Recognition of a conserved Tepidicaulis protein by a minibinder

The target is a conserved protein from Tepidicaulis: MRFFSVLAAGAMLFTAACTSNVTVSAPSISPTQFASQTKTPGNYAVYLQTGGWNKEIKTTGWTCNAWSFPTNFDGAYISAAQSAFSQSFQNVKFVPAVLPPAELRKQNFDAQIIVYQGNMGAKFGVVQGLFTGAITVDVEVEGIVAVSGHSGLASQGQARGAAHGVNEGVLGCDSASPAIQQAGGNAISDFVIEAVNAAKLNILEMKTKAAAASG

The starting design is a minibinder of 65 residues: MRKIEQPVKDKDGNEYDVNKRIYDTKDKTVTVKALVEDKDGKQRIARLNLEIDGDDVKATLDILN

A model of the two together, with the target as the first chain:
């Protein structure tokens, strides 16, 4: 009984050190990964929501459930998204808030692209060899891509990124951090690609409908 | 997640370059809107029709514009 109390106190101190902060580096996106390398003509306001993915990554079905991985994707996301939208559209202006339709007309924007952040999650795994092990992580990010024209919302759709990360030959639950960094960067890359492609598609659709109405 | 990175034909046999990401699903059929390019590099709006059988994916499309 007395030795149980000493072990329990030691276990509580160990679990109090179960946090590993994760900062993701901005991914590099090849232009060939977009649905089209041709810039979409026109002038666009772009709003990139942040904060929606700033969640503690929690595990399910894994022995490291007591660990916390505070993760910030927003620096990497903003850097990657601003680069991708600037490459993919003729003229973009990144705006700190969603603009009303009257302001789009006043500033001569053809449309506004709005990217909202939704859910973020991770699933962990362990791969055990004879004298080696690996921690694996699958990261998923979700959001909404909306296009707003002079008459208000024209369209919206979902965007998603998902990727796998691995840290091989490691022990301990804190070794998940490099796997999260790898998966997080690649998941952000996937999301940004899909968001740009969705914005380009939605703008082409909006312009096609406007042309048909005029003719 | 899988990528559709191959030419896909419409009902008339015209080929379009497709680069679309599809996330895992249990459905055997998937219909999704995509931006595609014709052989001249012109952007078109398409409805992709996917038939999924394990690792095999058969794709056709309909041009919407």
């Amino acid at each position: 009984m007395r030795f149980f109390s000493v072990l329990a106190a030691g276990a509580m101190l160990f679990t109090a050190a179960c946090t590993s902060n994760v900062t993701v580096s901005a991914p590099s996106i090849s232009p060939t990964q977009f649905a089209s390398q041709t810039k979409t003509p026109g002038n666009y306001a772009v709003y990139l929501q942040t904060g929606g993915w700033n969640k503690e990554i929690k595990t399910t079905g894994w022995t490291c459930n007591a660990w916390s991985f505070p993760t910030n994707f927003d620096g990497a996301y903003i850097s990657a998204a601003q680069s991708a939208f600037s490459q993919s559209f003729q003229n973009v202006k990144f705006v700190p808030a969603v603009l009303p339709p009257a302001e789009l007309r006043k500033q001569n924007f053809d449309a506004q692209i709005i990217v909202y952040q939704g859910n973020m999650g991770a699933k962990f795994g362990v791969v055990q060899g004879l004298f080696t092990g690996a921690i694996t992580v699958d990261v998923e990010v979700e959001g909404i891509v909306a296009v707003s024209g002079h008459s208000g919302l024209a369209s919206q759709g979902q965007a998603r990124g998902a990727a796998h990360g691995v840290n091989e030959g490691v022990l301990g639950c804190d070794s998940a951090s490099p796997a999260i960094q790898q998966a997080g960067g690649n998941a952000i890359s996937d999301f940004v690609i899909e968001a740009v492609n969705a914005a380009k598609l939605n703008i082409l659709e909006m312009k096609t409908k406007a042309a048909a109405a005029s003719g | 997640m899988r990528k559709i990175e191959q030419p896909v034909k419409d009902k008339d046999g015209n080929e379009y370059d497709v680069n679309k990401r599809i996330y895992d699903t249990k459905d055997k059929t998937v219909t999704v809107k995509a931006l595609v390019e014709d052989k001249d590099g012109k952007q078109r709006i398409a409805r992709l029709n996917l038939e999924i059988d394990g690792d095999d994916v058969k794709a056709t499309l309909d041009i919407l514009n």

All structures and binding effects described here are computed, and experiments might show otherwise.

The binder meets the target mainly through three strands. Its Leu35 and Ile45 lie against a target helix bearing Lys200, Leu201, Leu204 and Glu205, and its Lys33 pairs with that glutamate. Binder Asn19, Glu37 and Gln43 hydrogen-bond along the target stretch from Thr32 to Thr38. Binder Arg21 pairs with target Asp190, while binder Tyr23, in a loop, rests on target Arg160. Each mutant is made from and compared with the reference, the best design so far.

(1) K33A+E37G+Q43F replaces the binder's partner for target Glu205 and two side chains bonded to target Ser36. Following these substitutions, the predicted complex is far less stable. No reliable binding mode emerges. Lost polar contacts may be responsible, but the three effects cannot be separated.

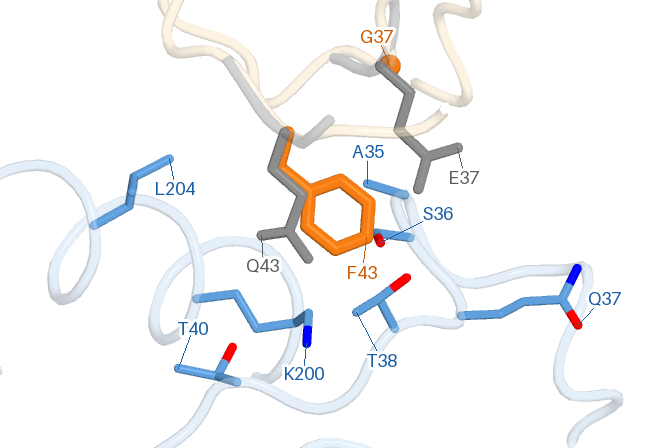
Q43F and E37G are overlaid on the reference pose near target Ser36 and Thr38, with old side chains gray, new ones orange and target residues blue. Each close-up shows one of several predicted models, with close polar atoms joined by dashes; the description keeps to bonds found in a majority of the models.

(2) K20V+Q43D+D62E alters two binder positions with no lasting target contact, along with Gln43, which bonds to target Ser36 and Thr38. Predicted binding improves, and this mutant becomes the reference. Binder Asp43 keeps the Ser36 bond and forms a salt bridge with target Lys200, while binder Lys3 gains one with target Asp190. Better charge pairing is a plausible cause, though the other two substitutions may contribute.

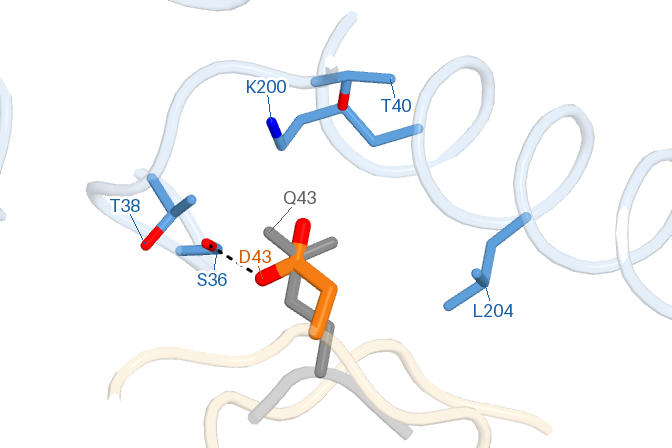
Q43D is shown with target Ser36, Thr38 and Lys200.

(3) R21Q+A34P+L35I changes binder Arg21, now paired with target Asp190 and Glu194; Ala34, which grazes target Leu201; and Leu35, seated on target Ala35, Lys200 and Leu201. The model estimates that binding is greatly diminished. Binder Ile35 retains the leucine's contacts, but Gln21 hardly reaches the target. The lost salt bridges and a proline within a strand are both likely costs.

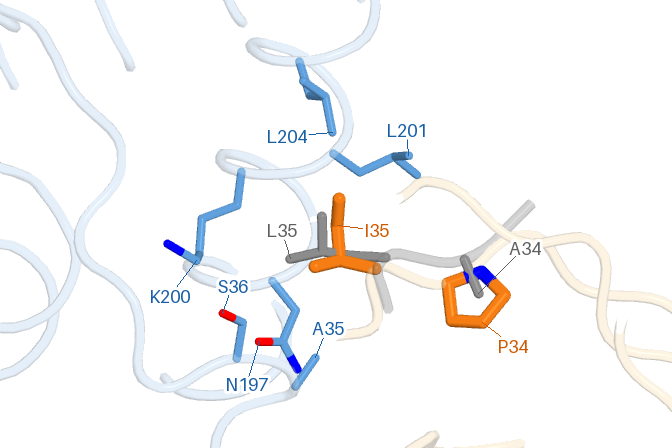
L35I and A34P are shown with target Ala35, Lys200 and Leu201.

(4) V20Q+D43E+N65D lengthens the acid facing target Ser36 and Lys200, and changes binder Val20 and Asn65, which make little or no contact. With these substitutions, the modelled complex is less stable. Binder Glu43 keeps both partners, but binder Lys3 loses its salt bridge and Arg21 its bonds to the target backbone. The longer acid may shift how the binder sits.

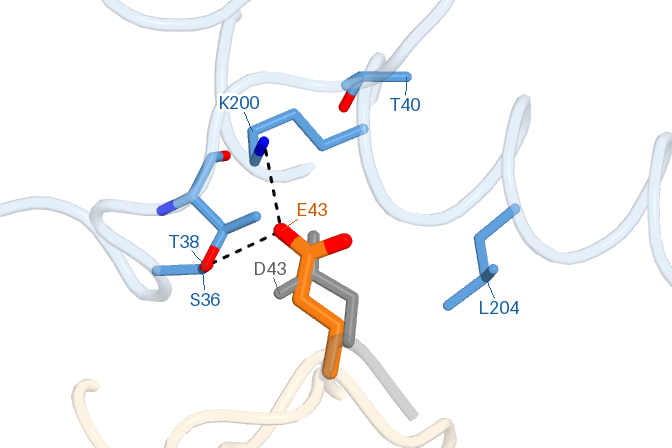
D43E is shown with target Ser36 and Lys200.

(5) K3Y+E37Y+D43S replaces the binder's partners for target Asp190 and Lys200, together with Glu37, which bonds to the target loop from Ser36 to Thr38. Computed binding worsens sharply. The binder cannot be placed with confidence, so the loss of charged contacts is only a possible explanation.

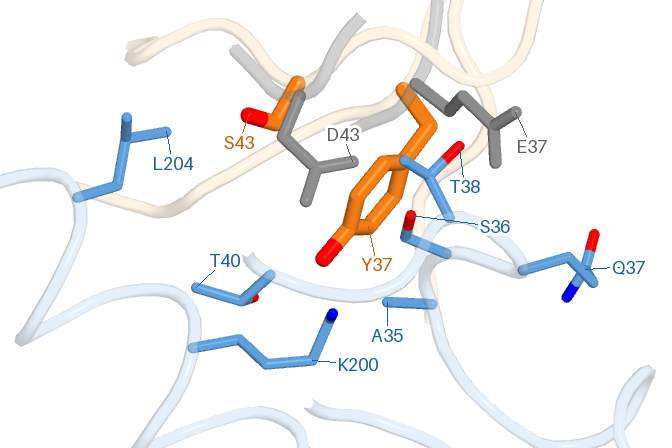
E37Y and D43S are overlaid on the reference pose near target Ser36, Thr38 and Lys200.

(6) R21S+E37R+I45V changes the binder's acid-pairing Arg21, its loop-binding Glu37, and Ile45, which lies on target Leu201, Leu204 and Glu205. The model estimates weaker binding. Binder Val45 keeps those neighbours and Arg37 bonds to target Gln37, but Ser21 only brushes target Glu194, and binder Asp43 loses its salt bridge. The penalty probably reflects lost ion pairs more than lost packing.

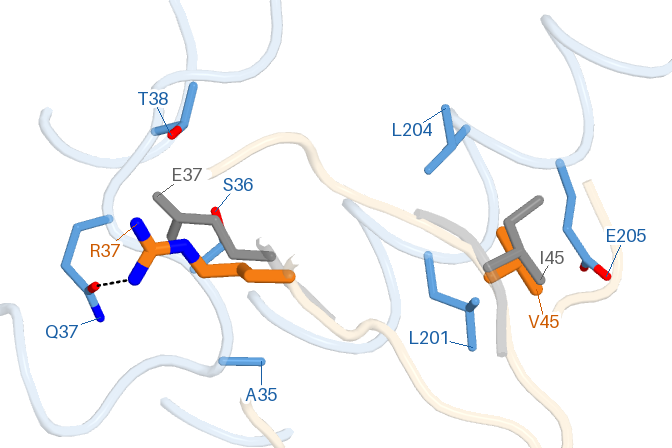
I45V and E37R are shown with target Ser36, Gln37, Leu201 and Leu204.

(7) Y23V+A34V+L35Q alters binder Tyr23, which touches target Arg160 and bonds to Glu194, as well as the binder's marginal Ala34 and its helix-facing Leu35. After this change, the predicted complex is much less stable. No dependable pose is found. A polar amide may be a poor match for the nonpolar surface around target Leu201.

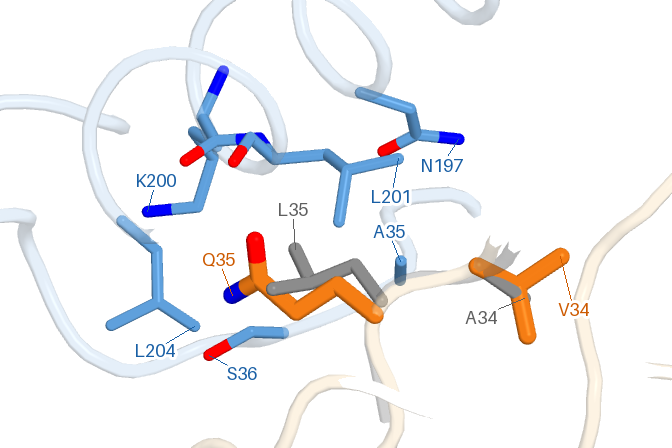
L35Q and A34V are shown with target Ala35, Lys200 and Leu201.

(8) Y23W+A34F+L35F enlarges the same three binder residues, which lie by target Arg160 and Leu201. Binding is predicted to worsen greatly. The binder again has no well-defined placement; crowding is plausible, but there are no contacts to confirm it.

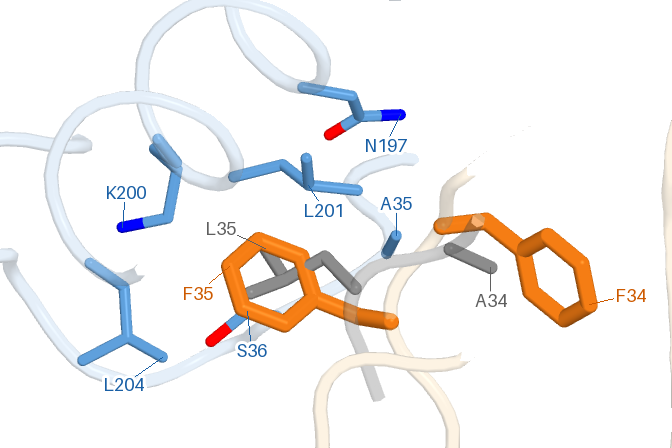
L35F and A34F are shown with target Lys200, Leu201 and Leu204.

(9) N19H+K33L+L35W replaces binder Asn19, bonded to the backbone of target Gln33; Lys33, paired with target Glu205; and Leu35, against target Leu201. The model estimates a large loss of binding. The geometry is unresolved, although an oversized ring and a missing salt bridge could each contribute.

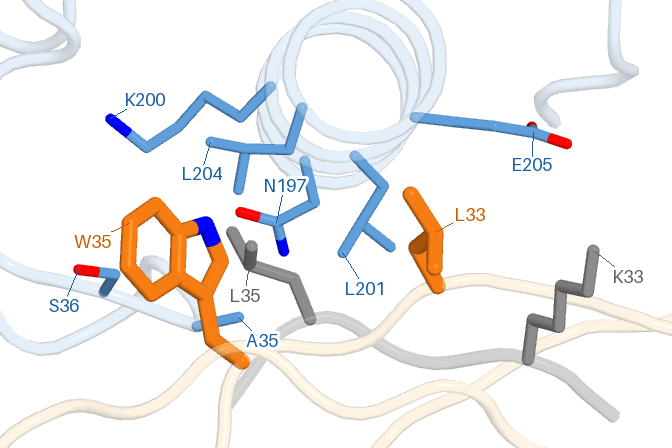
L35W and K33L are shown with target Lys200, Leu201 and Glu205.

(10) A34F+L35V+E37D enlarges the binder alanine near target Leu201 and shortens the side chains meeting the target helix and Ser36 loop. Following these substitutions, the computed complex is less stable. Binder Phe34 touches target Ala35, Val35 reaches the helix, and Asp37 bonds extensively to the loop, yet binder Arg21 loses its bonds to the target backbone. A closer fit here may come at a cost elsewhere. Phe34 itself evidently does not rule out a defined pose.

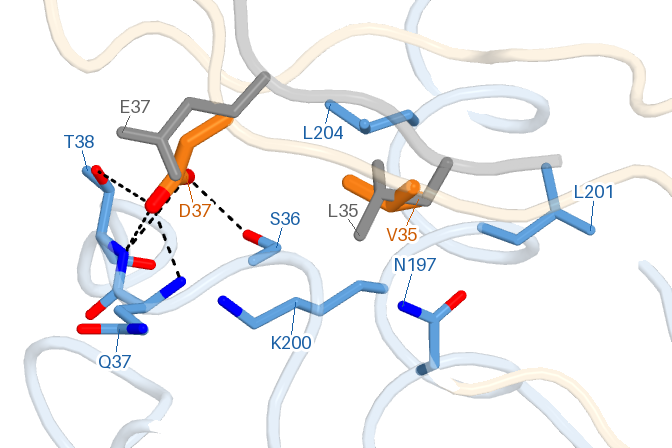
L35V and E37D are shown with target Ser36, Thr38, Asn197 and Leu201.

(11) R21H+E37W+N65S replaces the binder arginine at target Asp190 and Glu194, the glutamate at the target's Ser36 loop, and the terminal asparagine near target Thr208. Predicted binding falls steeply. No trustworthy arrangement results. A shorter, mostly neutral histidine probably pairs poorly with the acids, and tryptophan may not fit the loop.

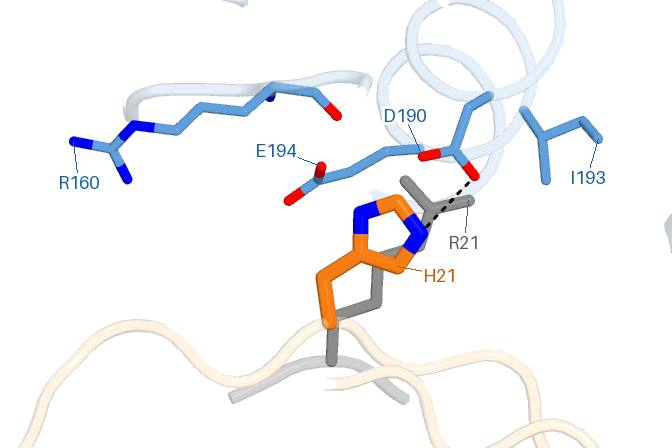
R21H is shown with target Arg160, Asp190 and Glu194.

(12) E5K+Y23H+E37Q changes binder Glu5, which has no persistent contact; Tyr23, at target Arg160 and Glu194; and Glu37, at target Ser36 and Thr38. The model estimates stronger binding, and this mutant becomes the reference. Binder His23 and Gln37 keep those partners, while Lys5 just reaches target Thr32. Binder Asn19 gains bonds to the backbone of target Thr32 and Phe34, and Arg21 trades its backbone bonds and Glu194 contact for packing against target Ile193. The changes may let the binder settle better while preserving its polar contacts, but none can be credited alone.

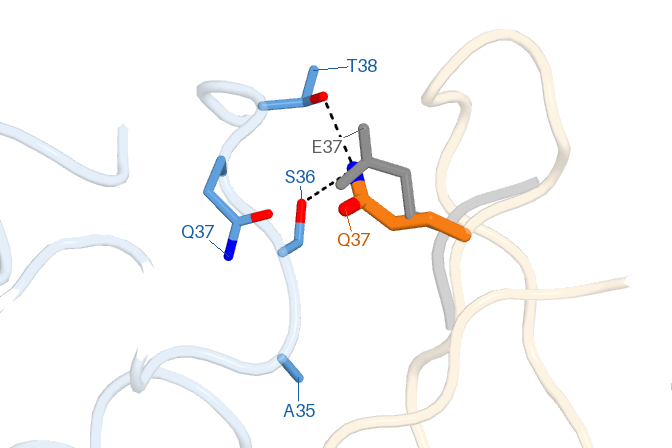
E37Q is shown with target Ser36, Gln37 and Thr38.

(13) H23K+E62D+N65D removes the binder ring at target Arg160 and Glu194 and alters two positions with little or no contact. With this change, the predicted complex is less stable. Binder Lys23 makes no lasting contact, perhaps because target Arg160 repels it, and binder Asn19 loses its newly gained bonds.

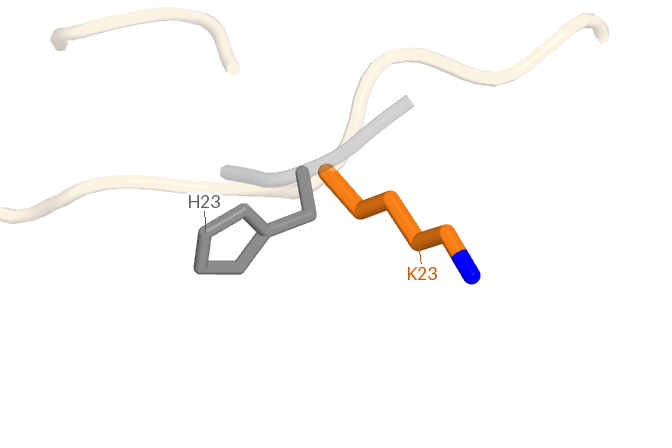
H23K is shown with the old binder laid onto the new pose and no target residue near enough to draw.

(14) K3E+H23Y+D43A reverses a binder charge near target Asp190, restores tyrosine beside target Arg160, and removes the acid bonded to target Ser36. Modelled binding worsens greatly. Binder Tyr23 still lies on Arg160, but Glu3 makes no stable contact, Ala43 only grazes the target, and binder Gln37 loses its bond to target Thr38. Since earlier references carry Tyr23, the other two substitutions are the likelier causes.

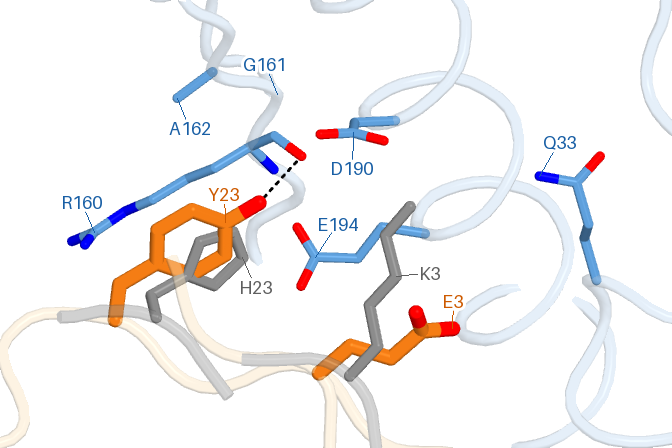
H23Y and K3E are shown with target Arg160, Ala162 and Asp190.

(15) R21Y+K33H+Q37N replaces the binder's partners for target Asp190 and Glu205 and shortens the amide bonded to target Ser36 and Thr38. The model estimates diminished binding. Binder Tyr21 and His33 hydrogen-bond to the same acids, and Asn37 keeps only the Thr38 bond. Hydrogen bonds probably do not make up for the salt bridges, and the shorter reach may add to the loss.

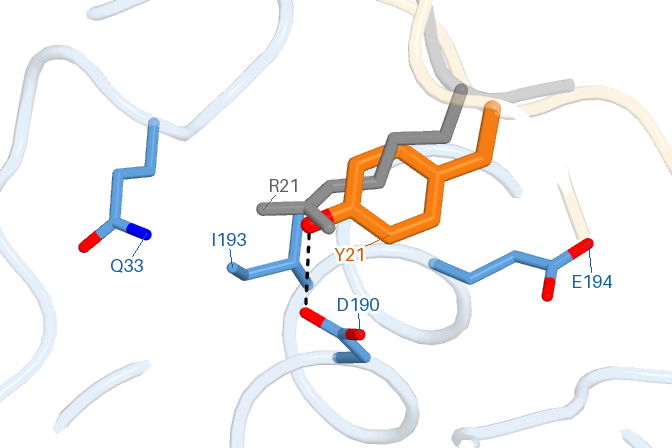
R21Y is shown with target Asp190 and Ile193.

The best design is mutant 12, which carries E5K+K20V+Y23H+E37Q+Q43D+D62E. It has a confidently modelled interface and is predicted to bind far better than the start: MRKIKQPVKDKDGNEYDVNVRIHDTKDKTVTVKALVQDKDGKDRIARLNLEIDGDDVKATLEILN

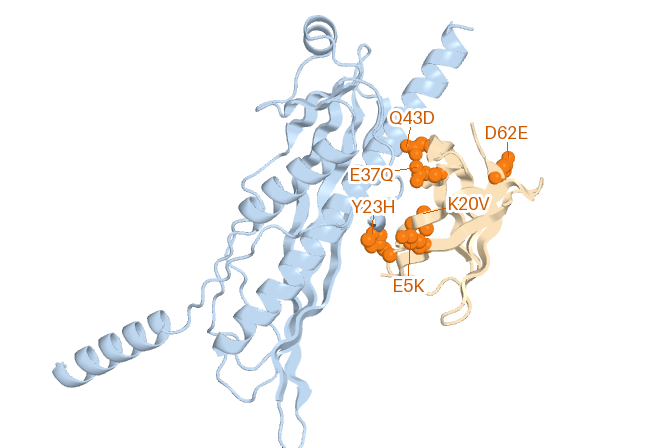
The final complex is shown with the target pale blue, the binder pale orange, and side chains that differ from the start as orange spheres.

The predictions favor a compact nonpolar centre bordered by matched polar groups, although every preference is inferred from substitutions made in combination. Binder Leu35 and Ile45 cover the target helix around Leu201, while binder Arg21 and Lys33 supply positive charges for target Asp190 and Glu205. The target stretch from Thr32 to Thr38 is best served by hydrogen-bonding side chains: Asn19, Gln37 and the short acid Asp43 on the binder. At binder position 23, a histidine or tyrosine ring suits target Arg160 and Glu194. The predictions disfavor removing the binder's charge at 21 or 33, placing aromatic bulk at 35 or 37, putting a polar side chain at 35, and exchanging Asp43 for a longer acid or a small neutral residue.